The target is cysteine dioxygenase from Actinomadura: MVPDLTMRGQDDPHGRAVAVRPPTAGQLAARVRELAARPDEWWRLVRFDADRPRNVPLDDETWLTTWLTTWPPGHGGTVHGGVSTLVAGELAVVTITERGVTERPLRANRVRVHGASQALTNPGPAFAVSLHAGVAR

The starting binder is a nanobody, numbered sequentially along its chain: DVQLVESGGGVVQPGGSLRLSCVASGYTGSFDYMGWYRQAPGKEREKVAHIIIDDSTKYADSAKGRFTISRDESKNTVYLQMNSLRPEDTAAYYCRARGGDPLDDYWGQGTLVTVSS

Structure prediction before any mutation:
Amino acid sequence: MVPDLTMRGQDDPHGRAVAVRPPTAGQLAARVRELAARPDEWWRLVRFDADRPRNVPLDDETWLTTWLTTWPPGHGGTVHGGVSTLVAGELAVVTITERGVTERPLRANRVRVHGASQALTNPGPAFAVSLHAGVAR
Amino acid sequence: DVQLVESGGGVVQPGGSLRLSCVASGYTGSFDYMGWYRQAPGKEREKVAHIIIDDSTKYADSAKGRFTISRDESKNTVYLQMNSLRPEDTAAYYCRARGGDPLDDYWGQGTLVTVSS
């Protein structure tokens, strides 16, 4: 089975013939750690929406995408894959099973790999901020 | 269906100017990030400039002082004013737009810029 890569010279009006290699989870985690260590690259871009989590895209290269999310107190949302780290406030993972709902706090400045669909909530009294990286396409 | 359509490319002599436009359609709301990228033959695509949620801008070193990115949010349109063009600016120029959802990451089909004497 030949991989589905752009190296086959597909009819691409953008003229791209160079193979695109998606970043690994380790590369995504490294980028998120780098962002967390350099708040001057993102702190001024923080935006708040009192009614729902707000995502703000960050400065990217073409092979990955990065963003930050602000989370109002008592609100949550779903994360669809990629990696993240909590850099301000509180977040918890919400797990819904047949047996009930659990909330597990995230530790600040720890990288977390997210599955295809993962619910998070802000149980704290202040806005939370998280940094994210995923595969660009 | 979201579409980004670039226009304004063409053939120009060194030292000349071009203004690229990119119009987005089919998207509900406004984009938080719009940018211009380019790809010269045989090279990887590179970022030229972006404009983000607070209208702050960033430029590649090769574009600083010569290119200006701007946008009209009411029309979901981003522009690239290119002055003092050089032969090494010859490339296909692509528009990129990103919304608040990570899945809202769209590319245009490109417009060709040729700078030749």

Nothing here is measured in a lab; every structure and outcome is a computed prediction.

## Variant 1: G100->E

The binder's G100, in CDR3, offers only a backbone hydrogen bond to target N55. Here G100->E raises predicted binding, and the variant becomes the incumbent.

The glutamate keeps that bond, packs against target R54 and N55, and forms salt bridges with R52 and R54. An acid beside two arginines probably explains the gain, although binder D32 loses its own bridge to R54.

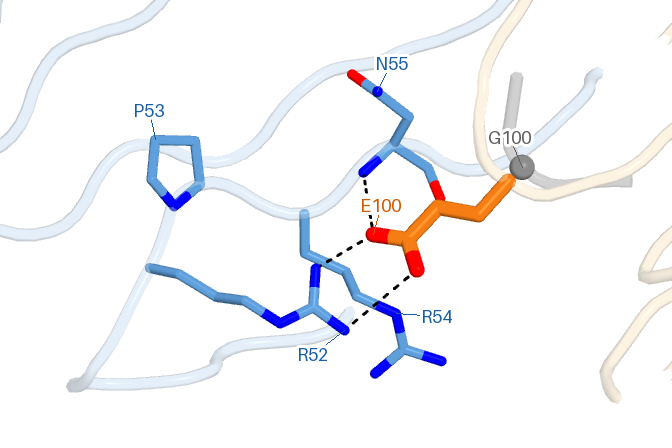
G100->E near target R52, R54 and N55, with the old side chain gray, the new one orange and target residues blue. Only one of the repeated predictions is pictured each time, with dashes for its possible hydrogen bonds; only those that persist from model to model count as bonds in the text.

## Variant 2: P102->N

P102, in CDR3, rests against target N55 and W67. With P102->N, the binder is predicted to fall far short of the incumbent.

The model cannot place this variant reliably, so its contacts are unknown. Proline may both stiffen the loop and give the tryptophan a nonpolar partner.

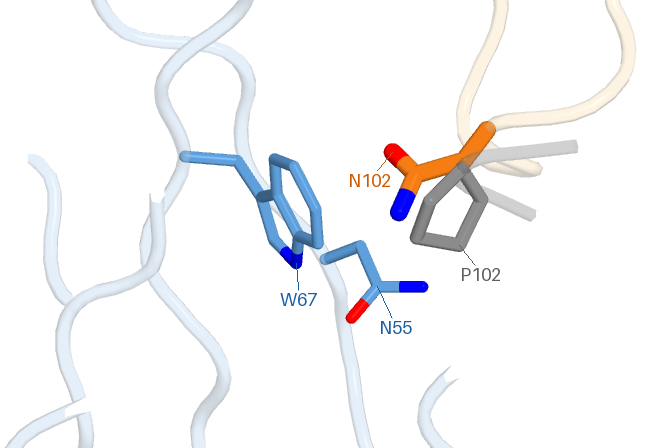
P102->N near target N55 and W67.

## Variant 3: I53->L and S56->Y

In CDR2, I53 only grazes target R47, R54 and V56, and S56 grazes R44. The call for I53->L with S56->Y: predicted binding is sharply up, and both substitutions carry forward.

The binder repositions, with L53 against target L45 and V56. Y56 lies against R44 and L45 and hydrogen-bonds to the R44 backbone. Better coverage of this hydrophobic patch likely helps, though the credit cannot be divided.

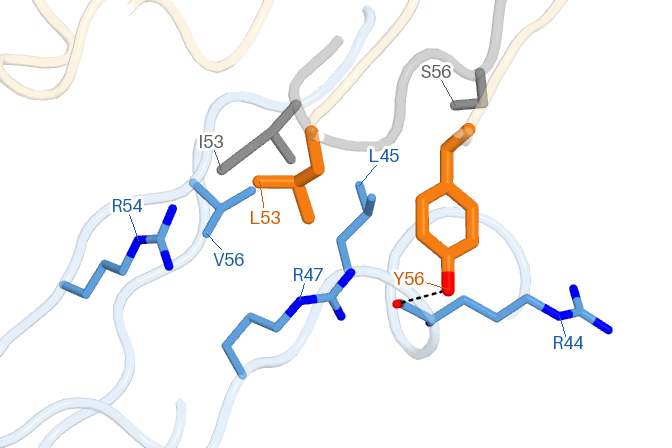
I53->L and S56->Y near target R44, L45 and V56.

## Variant 4: R98->S and E100->K

In CDR3, R98 leans on target P57 and hydrogen-bonds to T65 and the backbones of L58 and T66, while E100 pairs with R52. Here R98->S with E100->K lowers predicted binding.

Serine retains only the P57 contact, and lysine makes just a backbone hydrogen bond to target N55. Either the lost bonds or the positive charge near R52 could be responsible.

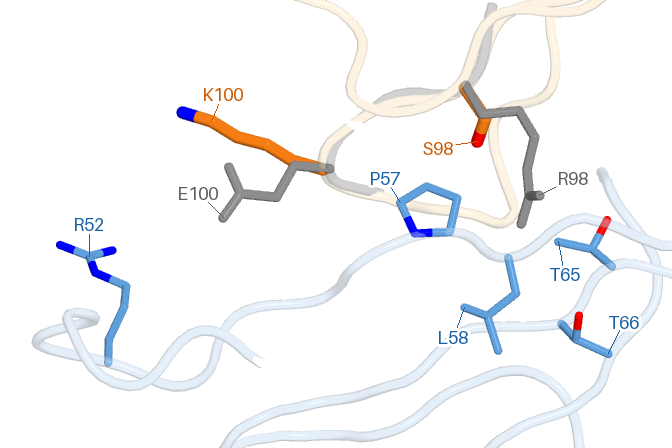
R98->S and E100->K near target R52, P57, L58, T65 and T66.

## Variant 5: R98->S

This time R98, with its bonds to target L58, T65 and T66, changes alone. Assessed in the model, R98->S underperforms the incumbent.

Serine scarcely reaches target P57, and the binder shifts. This substitution is costly by itself, probably because a short side chain cannot bridge the strands that arginine reaches.

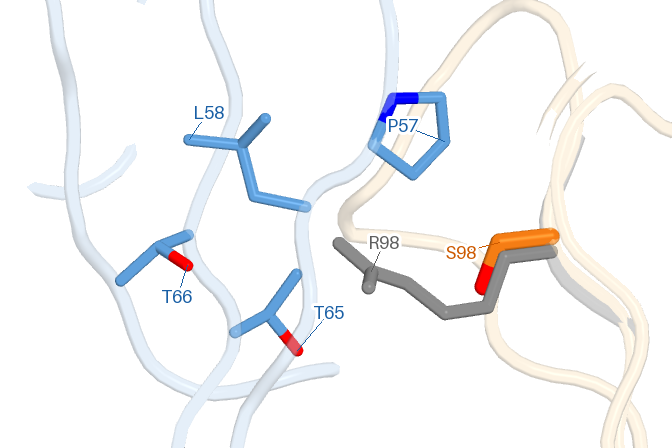
R98->S near target P57, L58, T65 and T66.

## Variant 6: M34->V and D104->N

M34, in CDR1, has no lasting target contact; D104, in CDR3, forms a salt bridge with target R137. The call for M34->V with D104->N: predicted binding is about flat, and the incumbent stays.

V34 also stays clear of the target, while N104 hydrogen-bonds to R137. The charge at binder position 104 appears dispensable.

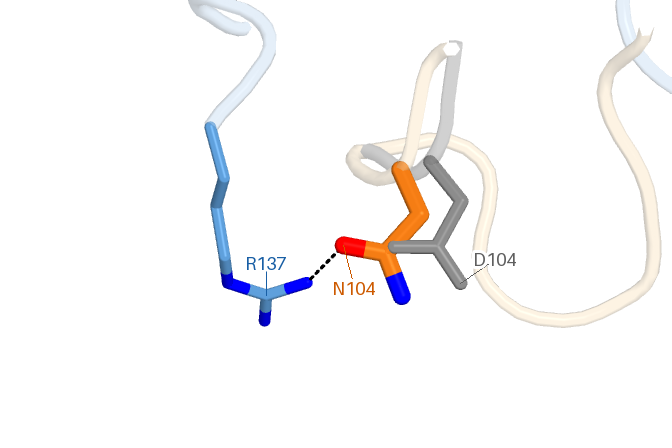
D104->N near target R137.

## Variant 7: I52->V and L103->S

I52, in CDR2, contacts target L45. L103, in CDR3, packs against target W67 and R137 and shares a backbone hydrogen bond with R137. Here I52->V with L103->S reduces predicted binding.

Valine still meets L45, but serine disengages, and binder D101 and D104 lose their bridges to R137. A loosened CDR3 is the likelier cause, though neither substitution is isolated.

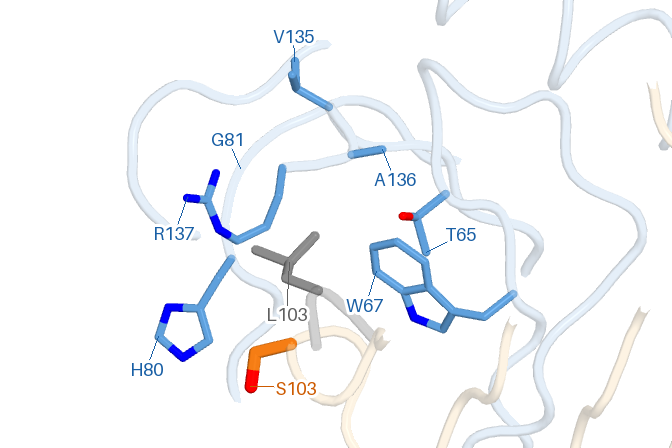
L103->S near target W67 and R137.

## Variant 8: L53->N and L103->I

L53 covers target L45 and V56, and L103 sits against W67 and R137. With L53->N and L103->I, the binder is expected to trail the incumbent.

Asparagine only brushes target L45 and R47, while isoleucine holds R137 but leaves W67. Both give up nonpolar packing, which may explain the decline.

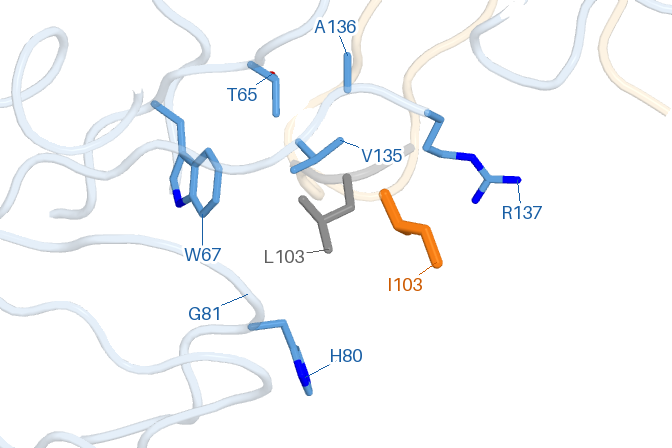
L103->I near target W67 and R137.

## Variant 9: R96->S and L103->H

R96, in CDR3, lightly touches target D60 and T62; L103 engages W67 and R137. The call for R96->S with L103->H: predicted binding is sharply down.

Serine makes no stable contact, and histidine keeps W67 but releases R137. Removing a positive charge near target D60 may contribute, but these contacts hardly explain so large a fall.

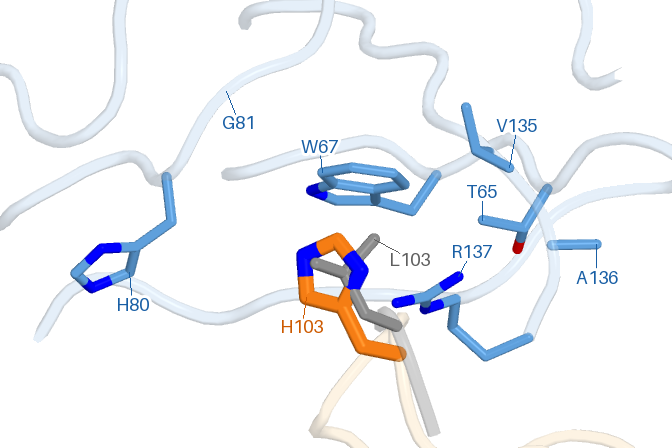
L103->H near target W67 and R137.

## Variant 10: Y33->A and E100->L

Y33, in CDR1, lies against target P57 and D59 and hydrogen-bonds to D59. E100 pairs with target R52. Here Y33->A with E100->L greatly lowers predicted binding.

Alanine reaches only P57, and leucine just skims target N55. Two polar anchors disappear together, so either could account for the loss.

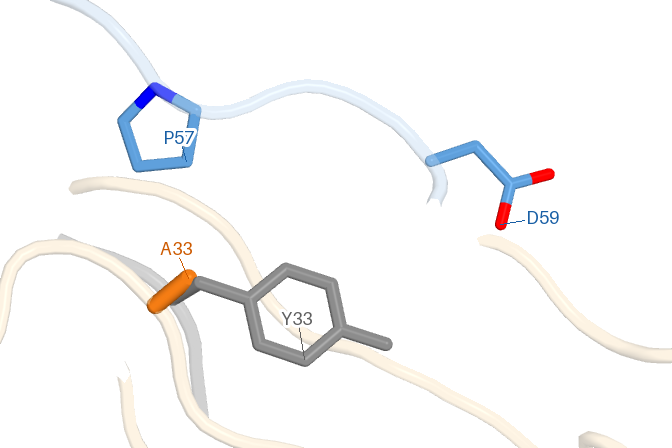
Y33->A near target P57 and D59.

## Variant 11: D32->N and I52->F

D32, in CDR1, bridges to target R54 and touches P57, while I52 meets L45. Assessed together, D32->N and I52->F are predicted to underperform the incumbent.

Asparagine keeps P57 but loses the bridge. Phenylalanine spreads across target L45, L58 and D59, yet binder H50 loses D59 as the complex rearranges. The missing charge, the added bulk or both may outweigh the new packing.

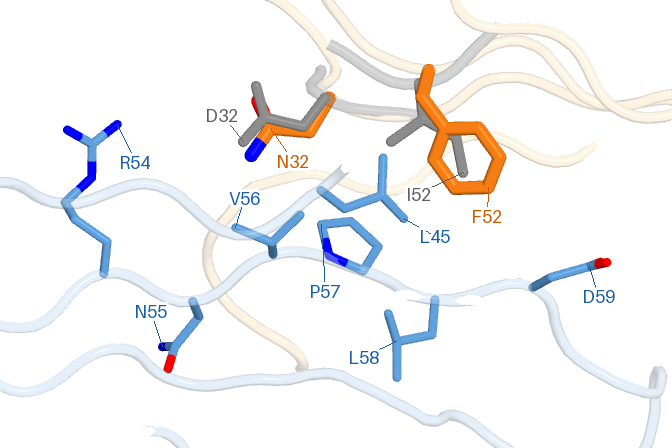
D32->N and I52->F near target L45, R54, P57, L58 and D59.

## Variant 12: L53->V

L53 fits against target L45 and V56. The call for L53->V: predicted binding is far down.

Valine makes only glancing contact with target L45, R47 and V56, and the shifted binder loses bridges to R54 and R137. Hydrophobicity alone seems insufficient: valine, asparagine and the original isoleucine all fail to pack here as leucine does.

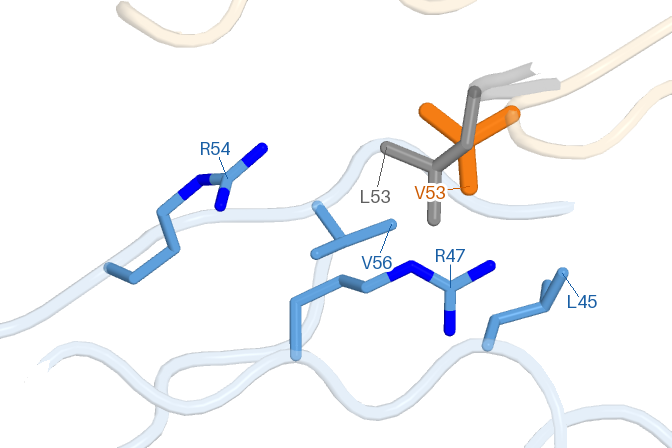
L53->V near target L45, R47 and V56.

## Variant 13: Y33->R

Y33 spans target P57 and D59, hydrogen-bonding to the latter. Here Y33->R cuts predicted binding steeply.

Arginine touches target P57 and D60 and bonds to the L58 backbone, while binder R98 loses its bonds to L58 and T66. The two arginines may compete, so a positive charge need not help even near acidic residues.

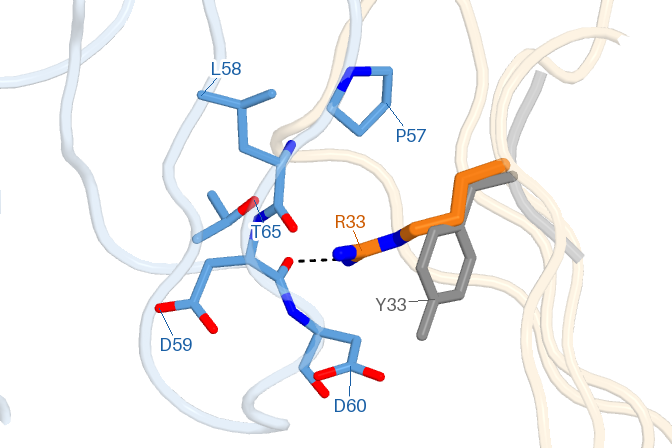
Y33->R near target P57, L58, D59 and D60.

## Variant 14: D104->G and D105->I

In CDR3, D104 pairs with target R137, and D105 rests on A136. With D104->G and D105->I, the binder is predicted to outperform the incumbent and takes its place.

Glycine has no steady contact, and isoleucine only grazes target T65. The benefit looks indirect: the binder resettles, and its Y33 and framework Y37 both hydrogen-bond to target D60. Shedding two negative charges may ease the approach to that acidic stretch.

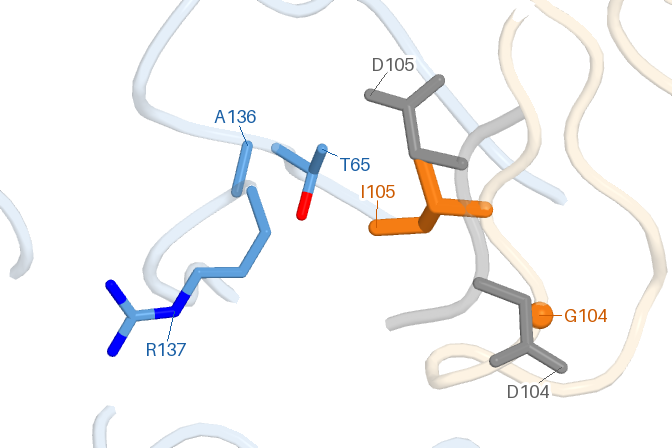
D104->G and D105->I near target T65, A136 and R137.

## Variant 15: L53->N and R96->F

In the new incumbent, L53 contacts target L45, R47 and V56, and R96 forms a salt bridge with D60. The call for L53->N with R96->F: predicted binding is heavily down.

Asparagine retains only R47, phenylalanine finds no lasting partner, and binder Y37 loses its bond to D60. Weakening both the hydrophobic patch and the D60 network plausibly explains the drop.

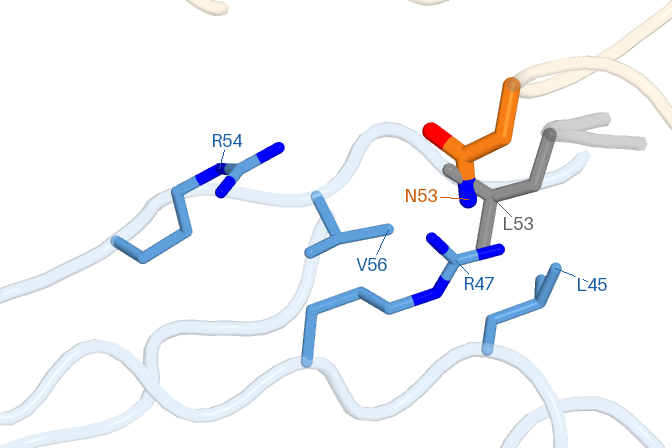
L53->N near target L45, R47 and V56.

## Variant 16: P102->I and L103->F

P102 sits against target N55 and W67, and L103 now rests on H80. Here P102->I with L103->F weakens predicted binding.

Isoleucine keeps both contacts and adds target P57, while phenylalanine moves to W67. Binder D32 loses its bridge to R54, and Y33 its bond to D60. Loop shape may matter more than added nonpolar surface.

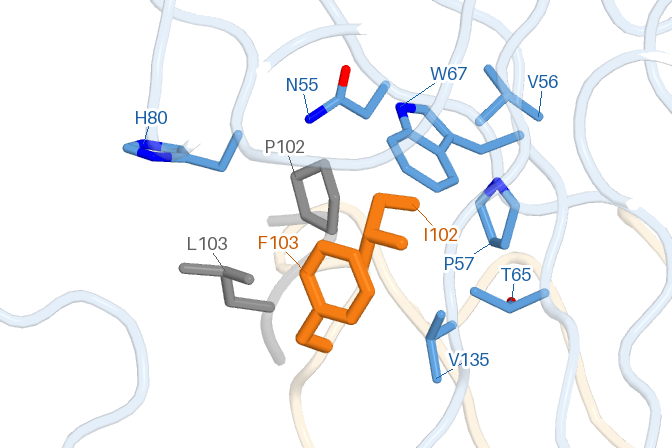
P102->I and L103->F near target N55, P57, W67 and H80.

## Variant 17: Y56->R and L103->Y

Y56 covers target R44 and L45 and bonds to the R44 backbone; L103 touches H80. Assessed as a pair, Y56->R and L103->Y are expected to do worse than the incumbent.

Arginine keeps the packing but loses the bond, and brings like charge beside R44. Tyrosine contacts target W67 and H80 and bonds to the H80 backbone. However, binder Y33 and Y37 both lose their bonds to D60, which may outweigh those gains.

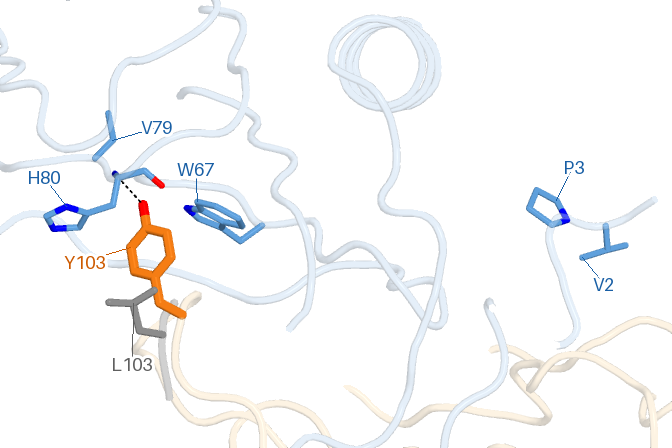
L103->Y near target W67 and H80.

## What the target wants

Variant 14 is the best overall, carrying G100->E, I53->L, S56->Y, D104->G and D105->I. It has a confidently modelled interface and is predicted to bind far better than the start: DVQLVESGGGVVQPGGSLRLSCVASGYTGSFDYMGWYRQAPGKEREKVAHIILDDYTKYADSAKGRFTISRDESKNTVYLQMNSLRPEDTAAYYCRARGEDPLGIYWGQGTLVTVSS

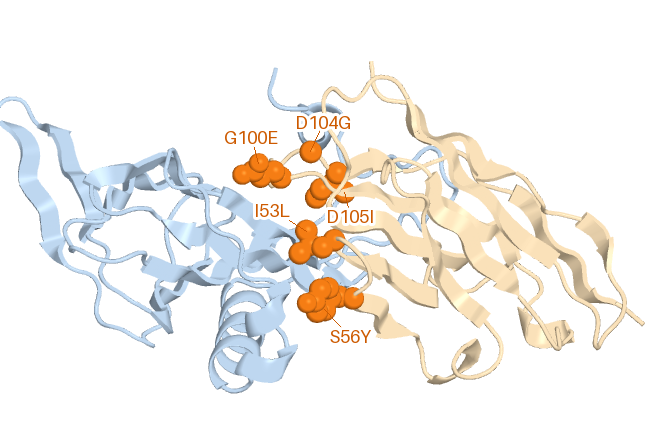
The final complex, with the target pale blue, the binder pale orange and side chains that differ from the start as orange spheres.

The predictions favor matching each part of the target's surface. The patch around target R44, L45 and V56 suits leucine at binder position 53 and tyrosine at 56, with I52 alongside. Target R52 and R54 suit the acids E100 and D32. The stretch from target P57 to D60 favors binder Y33 and R98, whose long side chain reaches backbone atoms, while Y37, K47, K58 and R96 supply further partners for D59 and D60. Near target W67 and H80, the predictions favor keeping P102 and L103, although L103 is only ever replaced alongside another residue.

They disfavor short or polar residues at binder position 53, arginine at 33, serine at 98 and asparagine at 102. The acids at 104 and 105 appear expendable, and extra local contacts seem a poor trade when they disturb the bonds to target R54 and D60.